Mutating a minibinder against HypA

The target is the hydrogenase maturation factor HypA from Rhodovastum atsumiense: MHETAIVRGLMRILEQKAAESGIRRIVSVRLKVGRLRGLESRQLRGCFALFAEDTLAEGAQLIIEEVPVQAHCPACDRSWVAAAYRLQCPGCGGTEAEIQTGRELYIESFEGERACPKDRTPAGASPFGRRHRITTL

The starting binder has 70 residues: NKYFSYLFNSFEYFSELYAGDPRLALRSFQRVYEEIMREYGDEISEEDKEDMRELYEAAVRRLRRRIRRQ

Predicted complex (target, then binder):
Amino acid sequence: MHETAIVRGLMRILEQKAAESGIRRIVSVRLKVGRLRGLESRQLRGCFALFAEDTLAEGAQLIIEEVPVQAHCPACDRSWVAAAYRLQCPGCGGTEAEIQTGRELYIESFEGERACPKDRTPAGASPFGRRHRITTL
Amino acid sequence: NKYFSYLFNSFEYFSELYAGDPRLALRSFQRVYEEIMREYGDEISEEDKEDMRELYEAAVRRLRRRIRRQ
């Protein structure tokens, strides 16, 4: 999947989830990216910034958290953090390892500000403009 | 795609180099895109060309916004 297609898909999800939560402005997005995706964080952040312009996510920080490759040997019932493309079981030397993590690409959460209702807030402190964290699954 | 990365890097490079002259940044960036497509377009898959075109349009939009703000 190419960086532009990825960022456009993220933007659609963010717009949907923000609308469902009453968020009108996104301030930050926490993205889980598996190491096997081979995505460069700098390019992904730059593309995100470009495509977020004139959207509710304009100026939002993209926080990228890399998920390491975790492998499992079914013969040994052993799990380990695999170096890139080496999936040889450290216990038995077998090559039938199963990849358990490292292919992720999803929004973990985002923070945003809710729309301001028309009614006035009677107290000095206002909840409008406060940041709300929305966890996505 | 080495051409996508080169295009993206040129956008950042000219945006920084010509921060005080976004018209020059825009022209310089557009020249890189045109040269890539003219010289190497036959080596680039249609899928990768579309990806690069989307990057190009977004970057041009950003630079034109900066021009309007001067």

The site on HypA takes in the N-terminal residues H2 to R8, a helical stretch from R42 to F51, and the acidic loop residues E53, D54 and E58. The binder meets it with helices 1 and 3. All structures and binding changes here come from computer modelling of the interface, not from measurement. Each round mutates the running best, and mutations always refer to binder residues.

Round 1. F4W and E12R are both in helix 1. F4 rests against target E3, T4 and C47, and E12 forms a salt bridge with target R42. In silico, the pair should lower affinity, and the variant cannot be placed reliably on HypA. An arginine facing R42 would turn attraction into repulsion, though the bulkier tryptophan may contribute too.

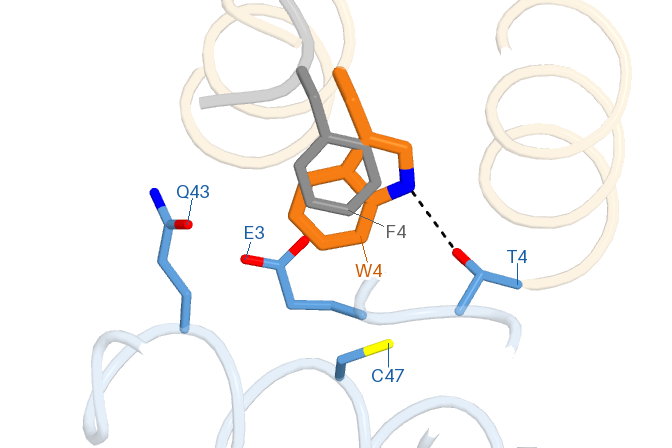
F4W near target E3, T4, Q43 and C47, with the old side chain in gray, the new one in orange and target residues in blue. These views use one predicted model apiece and draw its polar contacts as dashes; the text counts only contacts that most of the models share.

Round 2. E12D shortens the partner of target R42. D51K, in helix 3, replaces an aspartate that touches target H2, hydrogen-bonds to T4 and sits near the like-charged E3. The variant is predicted to be strongly affinity-lowering, and its binding mode is uncertain. Lysine looks like a sensible match for E3, but it may fit poorly beside T4, or aspartate 12 may fall short of R42.

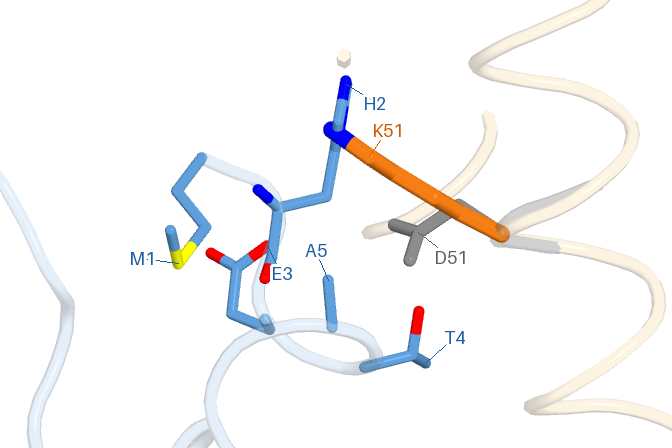
D51K near target M1 to A5, with the variant laid onto the earlier design's pose.

Round 3. E12G removes the side chain that pairs with target R42. R62L replaces a helix 3 arginine that hydrogen-bonds to the backbone of target A49, lies against L50 and forms a salt bridge with E53. It seems from the model that this variant binds far less strongly than the running best. No dependable pose emerges. Neither new side chain can make those polar interactions, and glycine may also loosen helix 1.

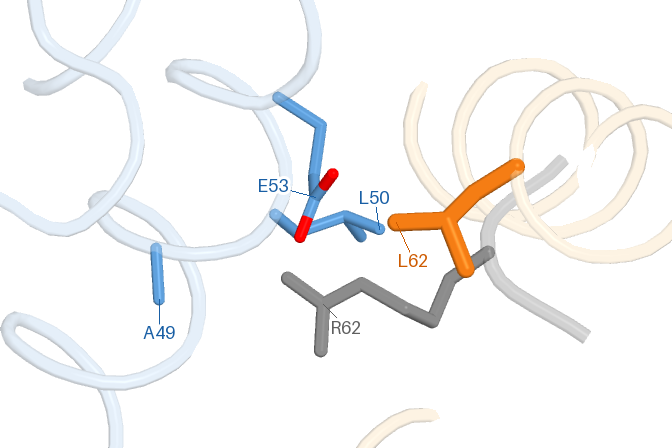
R62L beside target A49, L50 and E53.

Round 4. S5D and D48T each change a hydrogen-bonding residue: S5 in helix 1 bonds to target Q43, and D48 in helix 3 to target H2. Computationally, they should reduce affinity, with the binder's position left unresolved. Either hydrogen bond could be disturbed, and branched threonine is also a mediocre helix former.

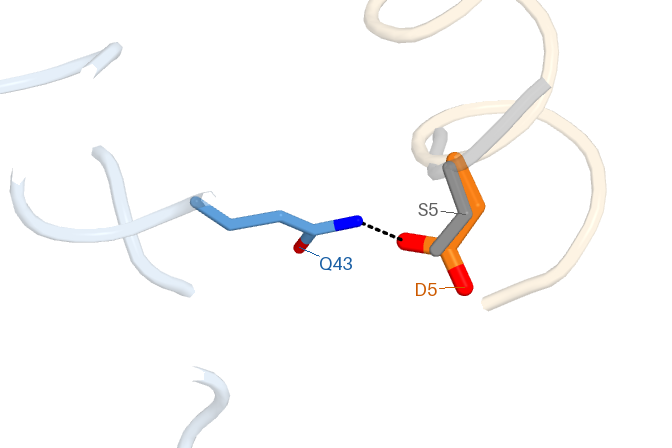
S5D beside target Q43.

Round 5. R61Y and R65T replace arginines in helix 3. R61 only grazes target E53, while R65 forms salt bridges with E53, D54 and E58. The variant is classed by the model as strongly affinity-lowering and has no trustworthy pose. Losing R65 is the likelier cause, since short, neutral threonine cannot pair with that acidic loop, but neither mutation is tested alone.

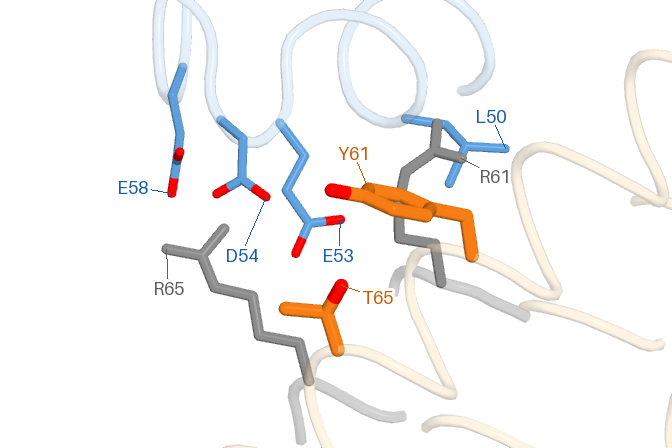
R65T and R61Y near target L50, E53, D54 and E58.

Round 6. N9D changes a helix 1 asparagine that hydrogen-bonds to target R42, and S45D changes a loop serine with no lasting target contact. This variant is expected to bind about as strongly as the running best. D9 makes a salt bridge with R42, while D45 stays clear of HypA. Perhaps another acid adds little because E12 already pairs with that arginine.

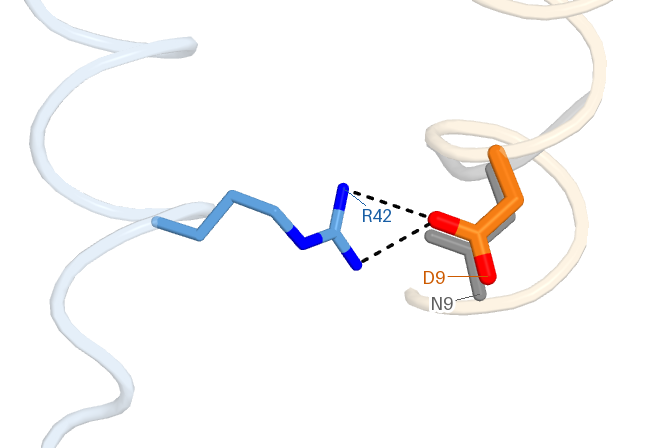
N9D beside target R42.

Round 7. F4M swaps out the ring lying against target E3, T4 and C47. L55E replaces a helix 3 leucine that lightly brushes target T4, L50 and F51. In silico, these mutations should lower affinity sharply, and the model settles on no convincing complex. Putting a carboxylate beside nonpolar L50 and F51 is probably costly, though losing the ring at position 4 may matter as well.

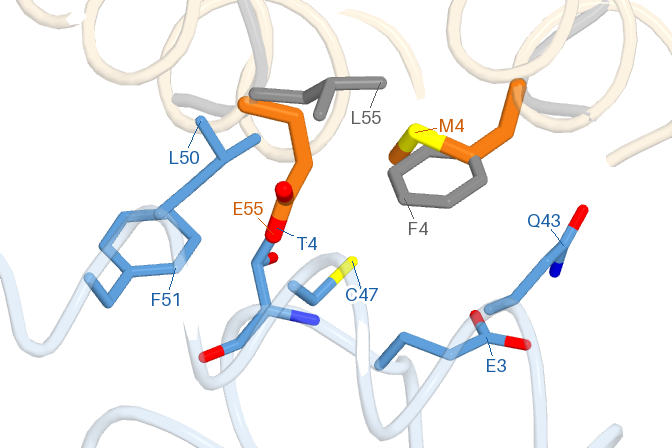
F4M and L55E near target T4, C47, L50 and F51, with the variant laid onto the earlier design's pose.

Round 8. N9D again alters the hydrogen-bond partner of target R42, now with F11L, which shrinks a helix 1 residue resting on target L50. The variant is predicted to be affinity-preserving. The D9 salt bridge returns, and L11 only skims L50. Binder A58 gains contact with L50, while R65 loses its close packing against target E53. A smaller hydrophobe seems tolerable at 11, at least alongside N9D.

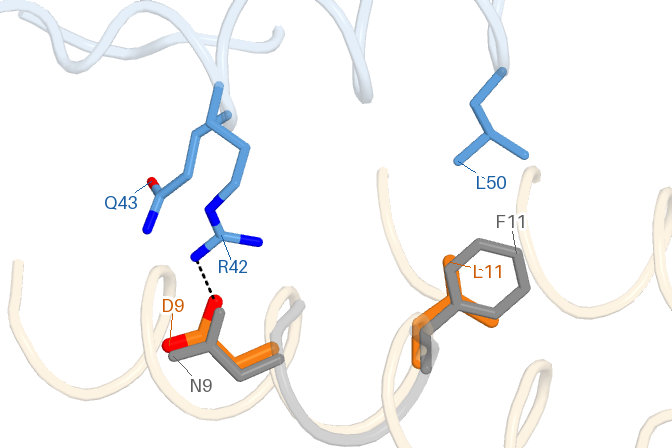
N9D and F11L near target R42, Q43 and L50.

Round 9. F11Q changes the ring against target L50, and D48Q changes the hydrogen-bond partner of target H2. The model suggests much weaker binding than the running best, with no reliable placement. Given that leucine is tolerated, position 11 may need nonpolar character more than a ring. However, position 48 also changes in the unfavorable round 4, so it could share the blame.

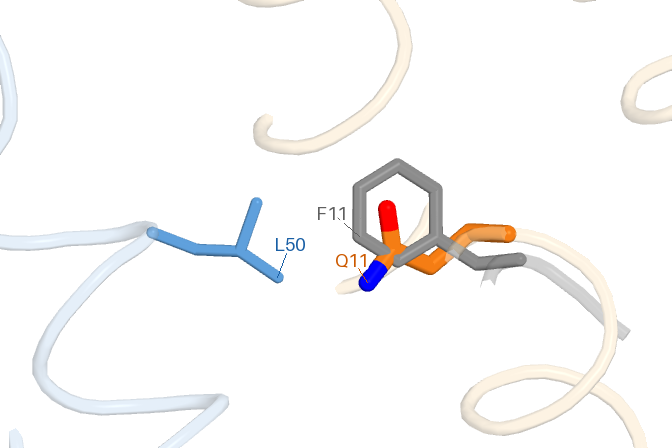
F11Q beside target L50.

Round 10. R61Q alters the arginine at the fringe of target E53, and R62K the one engaging target A49, L50 and E53. Computationally, affinity should drop steeply, and the pose is uncertain. Lysine keeps the charge but lacks the flat guanidinium group, which may be needed to reach the A49 backbone and E53 together. That would also fit round 3, although R61Q cannot be excluded.

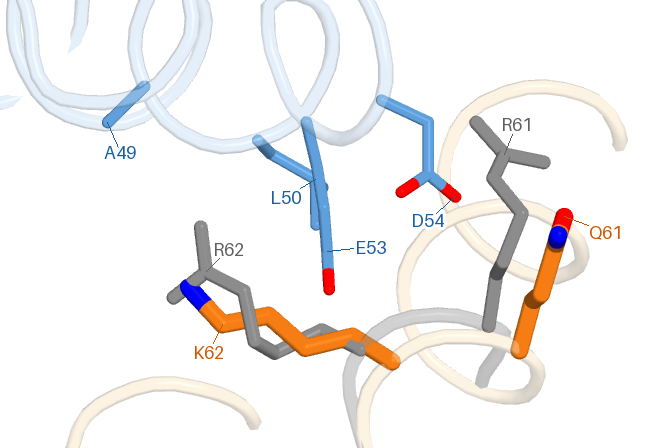
R62K and R61Q near target A49, L50, E53 and D54.

Round 11. E54R and R61E reverse charges on helix 3. Binder E54 hydrogen-bonds to target T4 and forms a salt bridge with R8, and R61 lightly touches target E53. The variant is predicted to be affinity-lowering, and the model cannot position it with confidence. Repulsion is a plausible reason, since each new side chain would face a like charge.

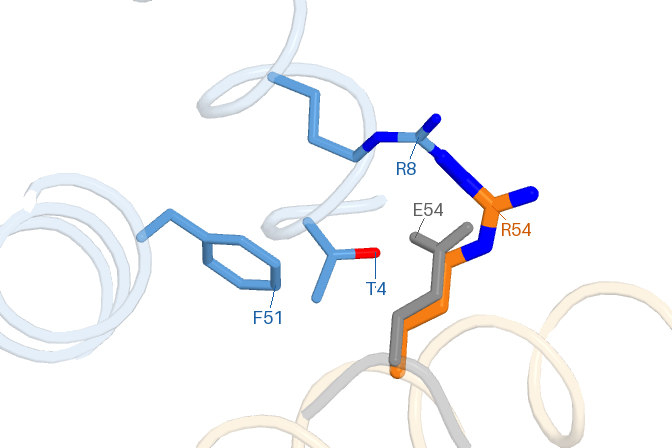
E54R near target T4, R8 and F51.

Round 12. L55F enlarges the leucine that just reaches target T4, L50 and F51. R69Q changes an arginine near the end of helix 3 with no steady contact. In the model, this variant seems to bind more strongly than the running best, so both mutations carry forward. F55 lies against target C47 and L50, while Q69 stays off the interface. Binder F8 gains contact with target R42, and F4 leaves E3 and C47. The ring at 55 probably fills nonpolar space that leucine leaves open.

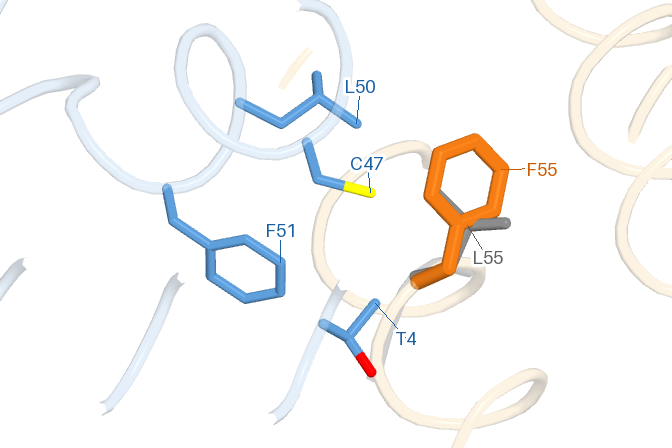
L55F among target T4, C47, L50 and F51.

Round 13. E12K reverses the charge paired with target R42, and F55Y adds a hydroxyl to the ring against target C47 and L50. In silico, the pair should lower affinity greatly. Y55 keeps those contacts, but K12 hardly reaches R42. The lost salt bridge is the visible difference, and it fits the earlier losses involving position 12. A hydroxyl in nonpolar surroundings could add to the cost.

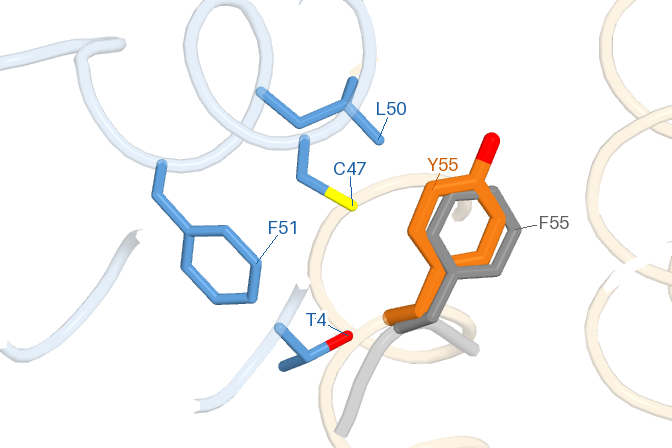
F55Y among target T4, C47, L50 and F51.

Round 14. S5Y replaces the serine hydrogen-bonded to target Q43, and E54Q neutralizes the glutamate paired with target R8. The variant is computed to be affinity-lowering. Y5 leans on Q43 without the hydrogen bond, and binder F4 loses its own contact with Q43. Q54 touches target R8 and F51 but makes no salt bridge. The new packing apparently does not repay the lost polar interactions.

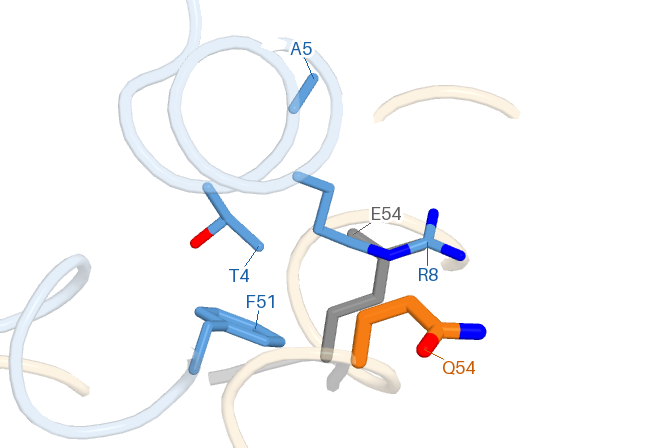
E54Q near target T4, A5, R8 and F51.

Round 15. D51N neutralizes the aspartate, which by now touches only target T4, and E54H replaces the salt-bridge partner of target R8. This variant is expected to bind more strongly than the running best and takes its place. N51 touches target M1 and T4 and hydrogen-bonds to the M1 backbone. H54 lies against target R8 and F51 and hydrogen-bonds to R8. Histidine may succeed by combining ring packing with a polar bond that Q54 lacks, while N51 may ease repulsion from target E3. Their separate shares are unknown.

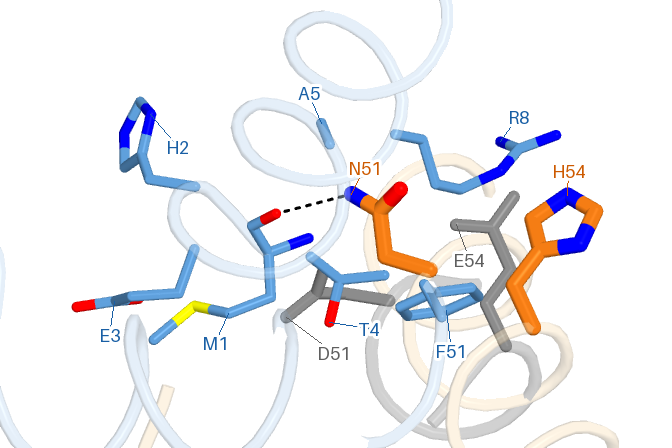
E54H and D51N near target M1, E3, T4, R8 and F51.

Round 16. E16R and L17K change helix 1 residues that make no steady contact with HypA. Computationally, they should raise affinity, and both are kept. Neither new side chain engages the target, and N51 loses its hydrogen bond to target M1, so the contacts do not explain the gain.

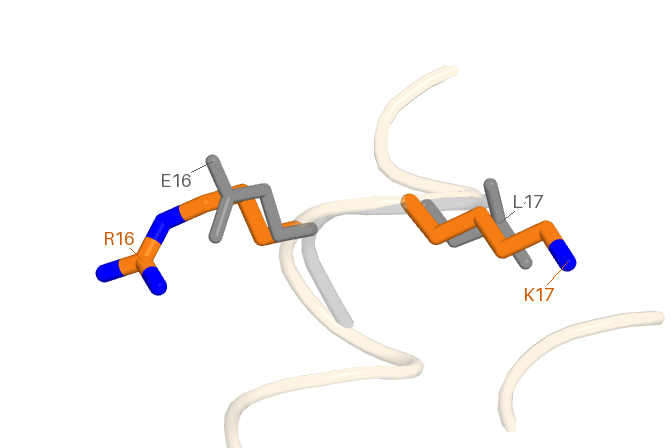
E16R and L17K, with no target residue close enough to be drawn.

The best design overall carries E16R, L17K, D51N, E54H, L55F and R69Q. It has a confidently modelled interface and is predicted to bind far better than the start.

Its sequence is: NKYFSYLFNSFEYFSRKYAGDPRLALRSFQRVYEEIMREYGDEISEEDKENMRHFYEAAVRRLRRRIRQQ

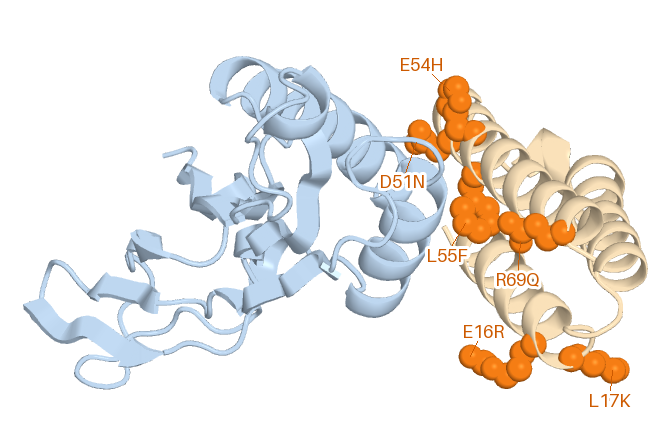
The whole final complex, with the target in pale blue, the binder in pale orange and side chains that differ from the start as orange spheres.

So what does HypA want? Bearing in mind that the mutations all come in pairs, the predictions favor a nonpolar center with matched polar groups around it. In the center, they favor binder F55 against target C47 and L50, and phenylalanine or leucine at 11 near L50. Binder F8 along target R42, Q43 and G46, and A58 against F51, also line the interface, though neither is varied.

On helix 1, the predictions favor keeping E12 for target R42, F4 and S5 for Q43, and asparagine or aspartate at 9. On helix 3, they favor R62 and R65 for the acidic loop, and neutral N51 together with H54 near target T4, R8 and F51.

They argue against like charges facing target R8, R42 or E53, and against polar groups at binder positions 11 and 55. Even conservative-looking swaps such as E12D and R62K appear only in variants predicted to bind much more weakly, so keeping the charge alone may not be enough.